An arginine in a loop of the target, a DUF4143 domain-containing protein from Prevotellaceae, lies at the heart of this site, with both chains of an antibody Fv gathered around it. Every structure here is a model, and every effect on binding is a computed estimate that no experiment has checked.

Target sequence: MGKPRQNTWYGLAFERICMLHIPQIKKRLGIEQIYTEYYSWRSKCSTPAAQIDLLIERADHLINLCEIKYSQSPYTITKEEELHIRTRMADFVEETGVRHGILPTLITTFGIRPNAHSAIAQVQLTMDDLFDDMG

Starting Fv: VH: EVKLEESGGGLVQPGGSMKLSCVASGFTSKNRYINWVRQSPEKGLEWVAEIDLRGYGGVTYYAESVKGRFTISSDKSKRSVYLQMNNLRAEDTGIYFCSLPHGYKHYWGQGTLVTVSS VL: QAVVTQESALTTSPGETVTLTCRSSTGAITEYSSVNWVQEKPDHLFTGLIGGMNTRNPGVPARFSGSLIGDKAALTITGAQTDDEAIYFCALLYNGQYVFGGGTKLTVL

Predicted starting complex, target first:
Amino acid sequence: MGKPRQNTWYGLAFERICMLHIPQIKKRLGIEQIYTEYYSWRSKCSTPAAQIDLLIERADHLINLCEIKYSQSPYTITKEEELHIRTRMADFVEETGVRHGILPTLITTFGIRPNAHSAIAQVQLTMDDLFDDMG
Amino acid sequence: EVKLEESGGGLVQPGGSMKLSCVASGFTSKNRYINWVRQSPEKGLEWVAEIDLRGYGGVTYYAESVKGRFTISSDKSKRSVYLQMNNLRAEDTGIYFCSLPHGYKHYWGQGTLVTVSS
Amino acid sequence: QAVVTQESALTTSPGETVTLTCRSSTGAITEYSSVNWVQEKPDHLFTGLIGGMNTRNPGVPARFSGSLIGDKAALTITGAQTDDEAIYFCALLYNGQYVFGGGTKLTVL
Repeated sequence: MGKPRQNTWYGLAFERICMLHIPQIKKRLGIEQIYTEYYSWRSKCSTPAAQIDLLIERADHLINLCEIKYSQSPYTITKEEELHIRTRMADFVEETGVRHGILPTLITTFGIRPNAHSAIAQVQLTMDDLFDDMG
Repeated sequence: EVKLEESGGGLVQPGGSMKLSCVASGFTSKNRYINWVRQSPEKGLEWVAEIDLRGYGGVTYYAESVKGRFTISSDKSKRSVYLQMNNLRAEDTGIYFCSLPHGYKHYWGQGTLVTVSS
Repeated sequence: QAVVTQESALTTSPGETVTLTCRSSTGAITEYSSVNWVQEKPDHLFTGLIGGMNTRNPGVPARFSGSLIGDKAALTITGAQTDDEAIYFCALLYNGQYVFGGGTKLTVL
């Protein structure tokens, strides 16, 4: 059950769990009372094509740009991952024309290990946050 | 490269009507918002109206000071946006600009002067 | 009702670094707030400079930069030039509406 192919399936399952728990994500973000729309996005122009699995577009003119990462321990953000996130944000804004402020939001299983690159995770959620009371 | 050109301003009596035009060159299907903004000595820069072109028929928004009197509209085939101004008042006097925010970029026209005076 | 506050006037000299600020009455401006800086030159010529806090519009010289200083947005001109003499507005987006500051008149002597 812990073989490499099973760990890949746990990553896909975590992504699905996040998509099924948008109300709990909104509660943890403190935006339950705000109209929101959520969607995924794939670039039509960038090379390689950028993809964002979850965006939460908010009536207060912010967008949570969510990166969902499964790991068996606290997630480490590398220099390359920080650059990749910043590039995705720029591509998204350029292609869609949205004028919202963008909040990079990392949703991880066990949180983020602090390092020189972890400041990009301005908003952080964990798997435990997804199972908060729905009321 | 977006370029915006306003026209249609001039002198009008209080209670009169006027229609402003904004022609956008370099405008594509990716562009979403076009605004009217006005400048006056008393109020400085003031947002007036917006059309969001990604909805069917375009969704429109208005400043409270012009709601019910002004109507923003578009003609996609002419790459144009219009501001119909009715029941004009002296406080509507100013230079009217169309502007196009696209992401973090913001394009401005040269403005057209509207003077409401008897 | 949101109020956006800017310095009314600042004076600098060619080659100097000058910083203009923008504050909101409705709370702190953050690194991820959507802040726009616009330059007005004579005959009401408006040019977008900076958006999304720190992104330059096309054709804007690199001496213009946007940043966050404490709870305020800032426009910094590094190595001011005489033709940077202008009025600079910041704009914030509240409830789908732009709210403009009163503008800062920058004099370059």

HC and LC mark the antibody's heavy and light chains, each numbered sequentially, and residues with neither label belong to the target. The arginine is Arg99. At the start it forms a salt bridge with HC Glu50 and rests against HC Tyr33, LC Leu93 and LC Tyr98. Each design is compared with the parent sequence, meaning the best one so far.

Q: What happens with HC Y104L + LC S34H?

A: The pair is predicted to be severely damaging. In the parent, HC Tyr104 of CDR-H3 lies against Val93, and LC Ser34 of CDR-L1 hydrogen-bonds to the Arg99 backbone. The mutant yields no reliable model of the complex. Losing an aromatic ring or crowding the serine's small space could each be responsible.

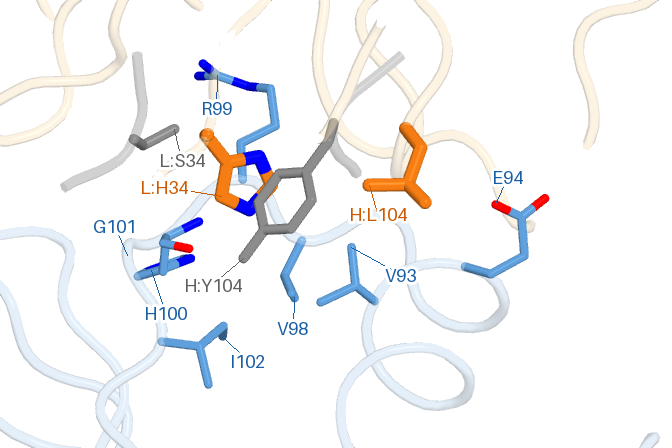
LC S34H and HC Y104L near Val93 and Arg99, with old side chains in gray, new ones in orange and target residues in blue. Here and below, any dashes link polar atoms that lie close in one sampled model; the text goes by what most predictions agree on, which may be fewer bonds.

Q: How does HC R32Y + HC P101E + LC G96T fare?

A: Computed binding goes up, and this becomes the parent sequence. HC Pro101 of CDR-H3 only grazed Arg99, whereas glutamate lies along it and forms a salt bridge. LC Thr96 of CDR-L3 keeps the glycine's backbone hydrogen bond to His61 and adds side-chain contact there. HC position 32 in CDR-H1 goes from brushing Glu57 and Val98 to no lasting contact.

Nearby, HC Asn31 now reaches Thr96 and the Glu95 backbone, and HC Arg54 meets Val98, while LC Tyr98 eases off Arg99. The new charge pair is an appealing explanation, but the mutations share the credit.

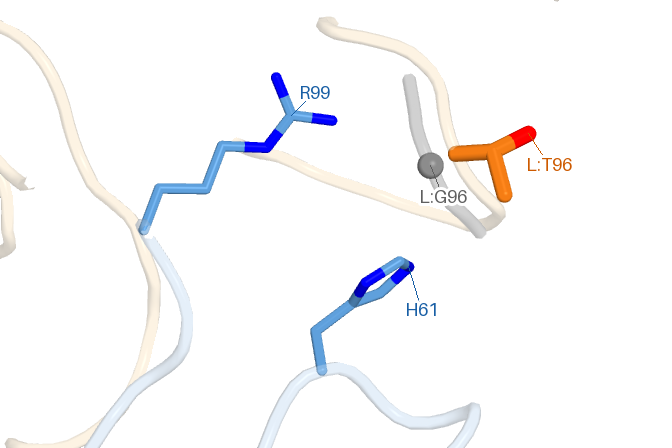
LC G96T with target His61 and Arg99.

Q: What about HC R54Y + LC Y32W + LC L93I?

A: This design underperforms badly in silico. In the parent, HC Arg54 of CDR-H2 touches Val98, and LC Leu93 of CDR-L3 touches His61 and Arg99. LC Tyr32 of CDR-L1 covers Leu62, Ile102 and Leu103 and hydrogen-bonds to Gln122. The mutant cannot be placed with confidence, so added bulk and altered branching are only suspects.

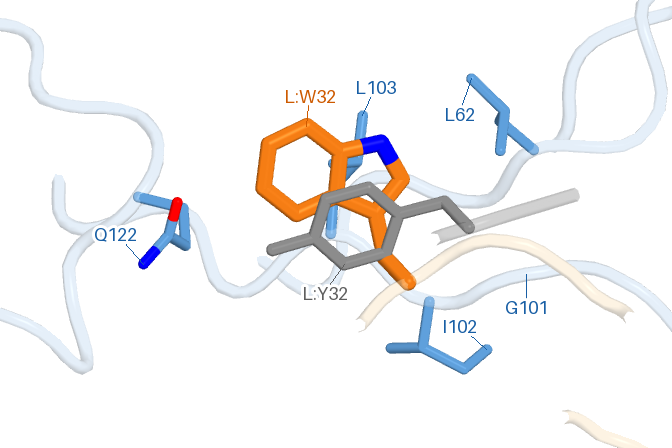
LC Y32W among target Leu62, Ile102, Leu103 and Gln122.

Q: What does LC Y32F do by itself?

A: It is predicted to be tolerated, with no clear gain, so the parent stays. Phenylalanine gives up the Gln122 hydrogen bond and the Ile102 contact but still lies against Leu62, Leu103 and Gln122. The hydroxyl appears dispensable on this largely nonpolar patch.

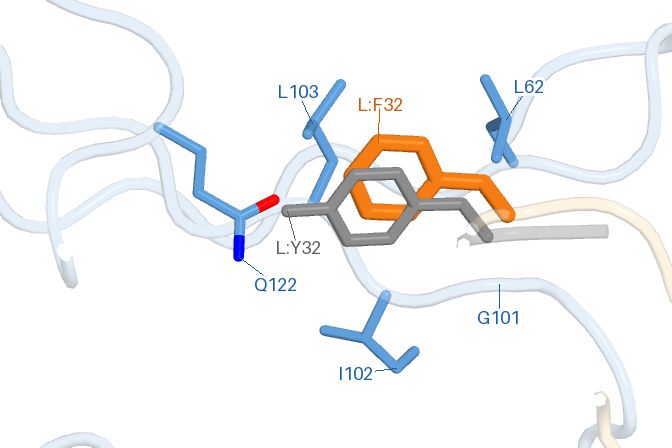
LC Y32F beside target Leu62, Leu103 and Gln122.

Q: Where does HC R54S lead?

A: Computed binding goes down. Serine is too short to keep the arginine's contact with Val98, and HC Asn31 also lets go of Glu95 and Thr96. The long side chain probably helps to steady this edge of the interface.

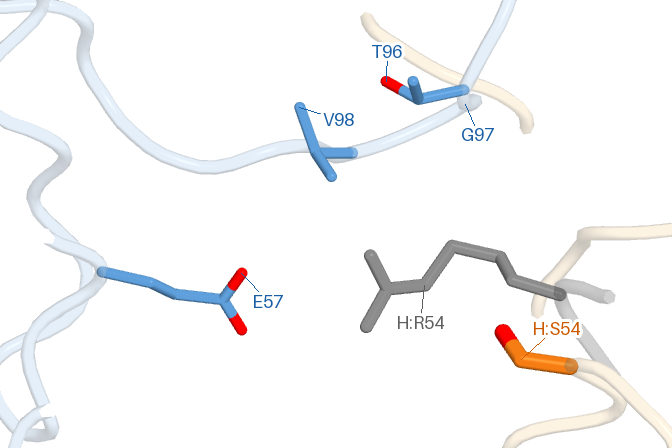
HC R54S near target Glu57, Thr96 and Val98.

Q: And LC Y32H?

A: The mutation is predicted to be harmless, though no improvement. Histidine retains the Leu103 contact and the Gln122 hydrogen bond, while losing Leu62 and Ile102. A smaller, more polar ring seems to be enough here.

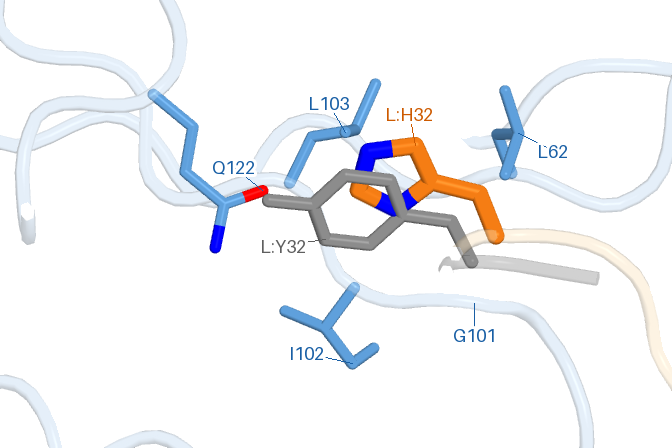
LC Y32H with target Leu103 and Gln122.

Q: What follows from LC Y32T, which has no ring?

A: Computed binding is again about level. Threonine touches Leu62 and Leu103 but leaves Ile102 and Gln122. The hydrogen bonds from LC Ser34 to the Arg99 backbone and from the LC Thr96 backbone to His61 also disappear. Leu103 is the contact shared by all these tolerated residues, which suggests that modest nonpolar cover suffices.

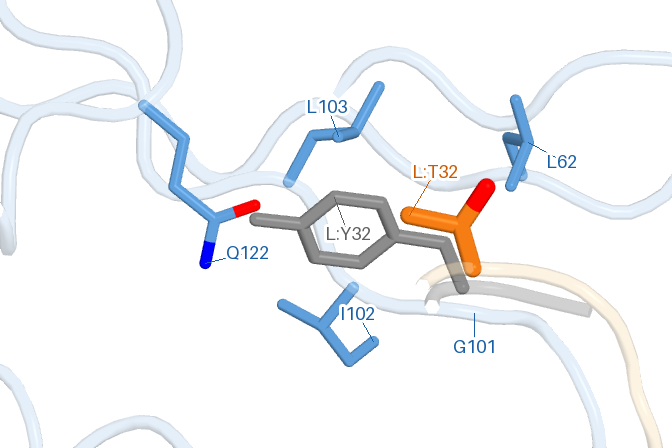
LC Y32T next to target Leu62 and Leu103.

Q: What is the effect of HC Y33D + HC K105E?

A: Together they are predicted to be very harmful, and no dependable complex emerges. HC Tyr33 of CDR-H1 had rested against Arg99, and HC Lys105 of CDR-H3 had formed a salt bridge with Glu94. Aspartate removes the ring, while glutamate would face a like charge. Either could outweigh any attraction between the aspartate and Arg99.

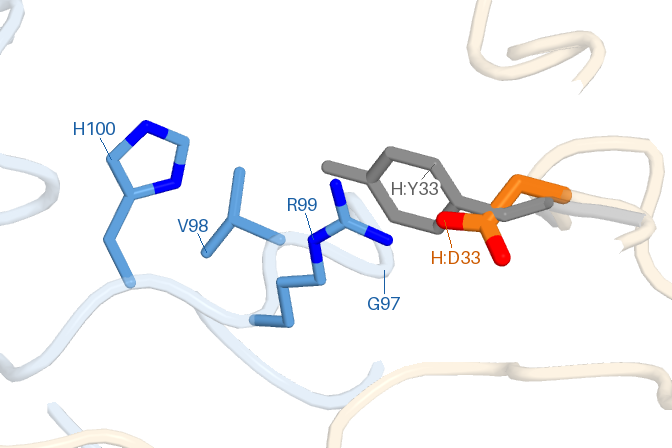
HC Y33D near target Val98 and Arg99, with the variant laid onto the earlier design's pose.

Q: How does LC Y32F + LC Y98F compare?

A: It performs much like the parent in silico. LC Phe32 again trades away Ile102 and the Gln122 hydrogen bond while holding Leu62 and Leu103. In CDR-L3, LC Phe98 settles against Arg99, which the tyrosine only skimmed, but LC Ser34 loses its bond to the Arg99 backbone.

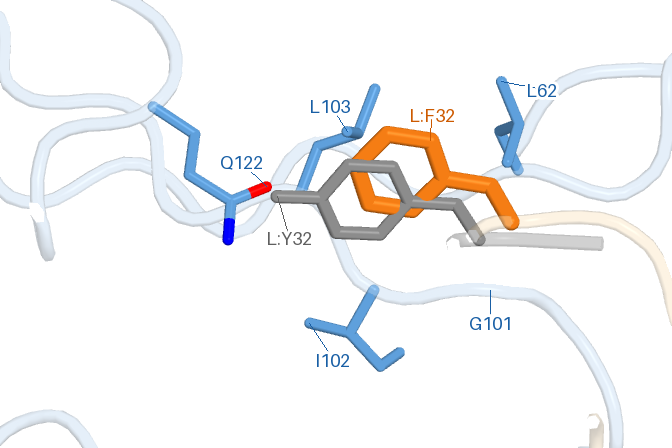
LC Y32F with target Leu62, Leu103 and Gln122.

Q: What does LC Y98F contribute alone?

A: It is predicted to be neutral, and the parent is retained. The closer contact with Arg99 and the loss of the LC Ser34 hydrogen bond both recur, so they follow this mutation. They may cancel, or both may matter little.

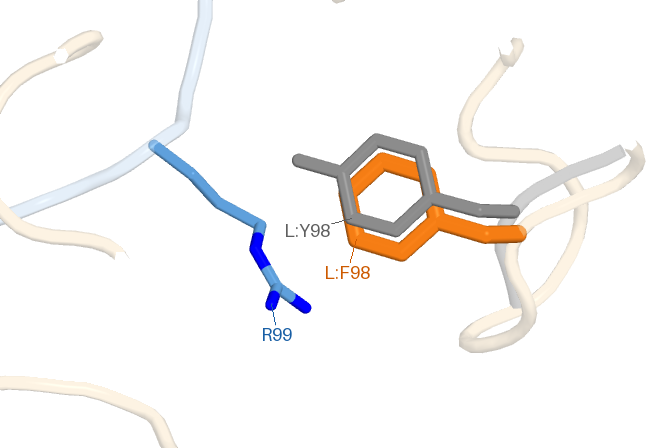
LC Y98F beside target Arg99.

Q: What comes of HC Y104G?

A: Computed binding falls sharply. In this parent, HC Tyr104 lies against Val93 and Arg99 and hydrogen-bonds to the His100 backbone. Glycine loses all of that and merely brushes Val98. This single mutation points to the tyrosine as an anchor, although glycine may also loosen CDR-H3. It also makes the earlier leucine at this position more suspect.

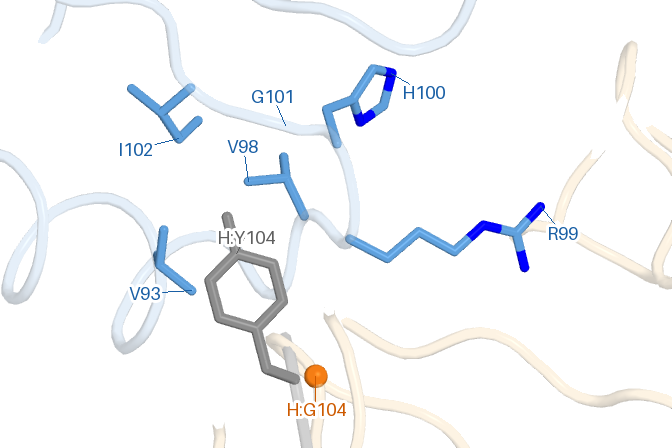
HC Y104G near target Val93, Val98, Arg99 and His100.

Q: What about HC E50L, in CDR-H2?

A: It is predicted to be advantageous and is carried forward into the parent sequence. Leucine replaces the salt bridge to Arg99 with nonpolar contact. The LC Thr96 backbone gains a hydrogen bond to Arg99, while LC Ser34 loses its own and LC Leu93 leaves His61.

Burying a carboxylate means stripping away its water. With HC Glu101 already balancing the arginine's charge, a further acid may cost more than it returns, whereas leucine suits the arginine's hydrocarbon stem.

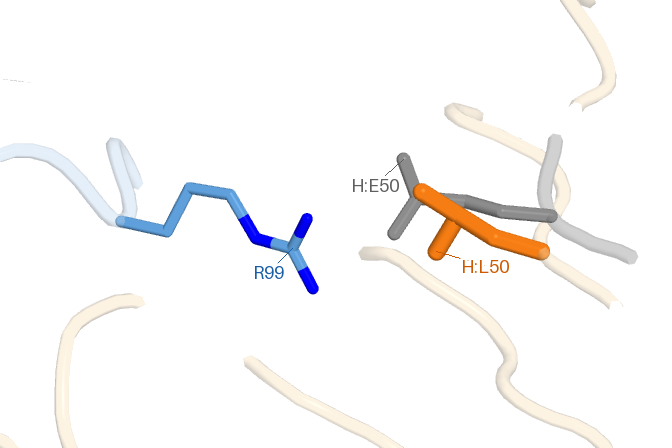
HC E50L against target Arg99.

Q: How does HC Y33A + HC N35E turn out?

A: The design underperforms by a wide margin in silico. HC Glu35 in CDR-H1 makes a salt bridge to Arg99, which the asparagine had scarcely reached, but HC Ala33 loses the tyrosine's contact. The missing ring, the extra buried acid or both may be at fault. Both designs that remove HC Tyr33 are predicted to suffer greatly, though neither isolates it.

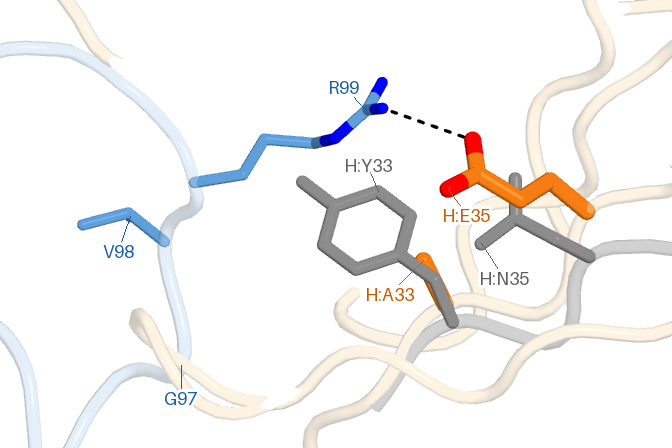
HC Y33A and HC N35E around target Val98 and Arg99.

Q: What results from HC N31Y + HC R54K + LC T96S?

A: The combination is predicted to be harmful. In CDR-H1, HC Tyr31 loses the asparagine's bond to the Glu95 backbone and only grazes Thr96 and Gly97. HC Lys54 forms a salt bridge with Glu57, where the arginine had been loosely touching Thr96 through Val98. LC Ser96 keeps the backbone bond to Arg99, rests against His61, and adds hydrogen bonds to His61 and the Ala59 backbone. With such apparent gains, the contacts do not explain the decline.

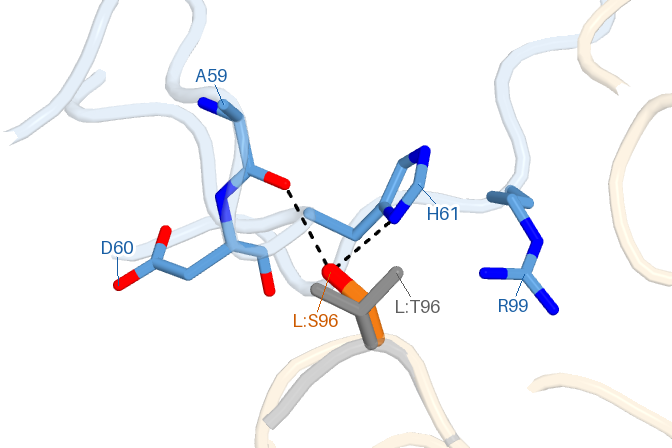
LC T96S near target Ala59, Asp60, His61 and Arg99, with the old binder laid onto the new pose.

Q: And HC N31P + LC Y32F?

A: This design outperforms the parent in silico and replaces it. HC Pro31 gives up the asparagine's contacts with Glu95 and Thr96. LC Phe32 leaves Leu103 and drops the Gln122 hydrogen bond, now lying against Met89, Pro104, Ile120 and Gln122. LC Thr96 gains contact with Asp60, and HC His102 loses a bond to the Glu94 backbone.

Proline may stiffen CDR-H1, and phenylalanine suits its new hydrophobic surroundings. LC Y32F was neutral in an earlier parent, however, so the gain cannot be assigned to either mutation.

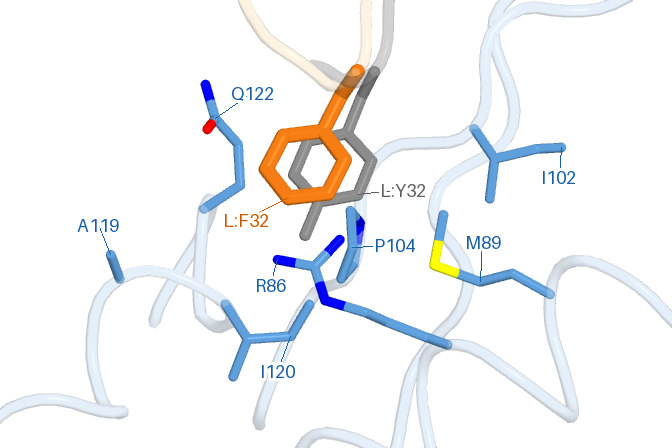
LC Y32F among target Met89, Pro104, Ile120 and Gln122, with the old binder laid onto the new pose.

That design is the best overall, with a confidently modeled interface and computed binding far above that of the start. It carries HC N31P + R32Y + E50L + P101E and LC Y32F + G96T.

Final Fv: VH: EVKLEESGGGLVQPGGSMKLSCVASGFTSKPYYINWVRQSPEKGLEWVALIDLRGYGGVTYYAESVKGRFTISSDKSKRSVYLQMNNLRAEDTGIYFCSLEHGYKHYWGQGTLVTVSS VL: QAVVTQESALTTSPGETVTLTCRSSTGAITEFSSVNWVQEKPDHLFTGLIGGMNTRNPGVPARFSGSLIGDKAALTITGAQTDDEAIYFCALLYNTQYVFGGGTKLTVL

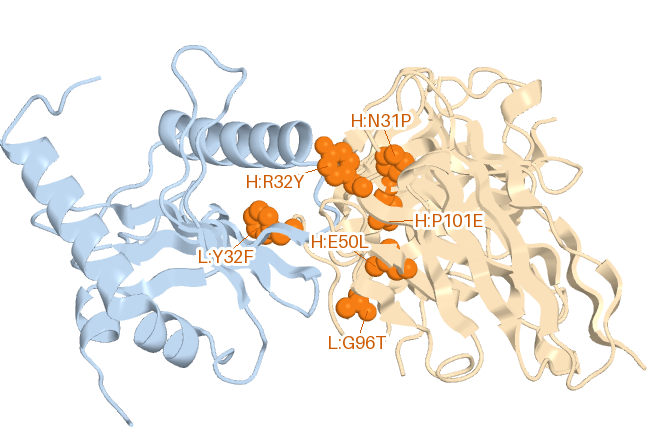
The final complex, with the target in pale blue, the binder in pale orange and side chains that differ from the start as orange spheres.

The predictions favor enclosing Arg99 with an acid at HC 101, tyrosines at HC 33 and HC 104, and leucines at HC 50 and LC 93. HC Tyr104, which also reaches Val93 and the His100 backbone, has the clearest support as an anchor.

Around that core, the best model pairs HC Lys105 with Glu94, HC Arg54 with Glu57 and LC Glu31 with Arg86. HC Gly103 bonds backbone to backbone with Gly97, and LC Thr96 lies against Asp60 and His61. LC 32 is permissive, accepting phenylalanine, histidine or threonine in place of tyrosine.

The predictions argue against stripping the side chain from HC 104 or shortening HC 54 to serine. More tentatively, they discourage removing HC Tyr33, reversing the charge at HC 105, putting tryptophan at LC 32 and crowding more acids around Arg99.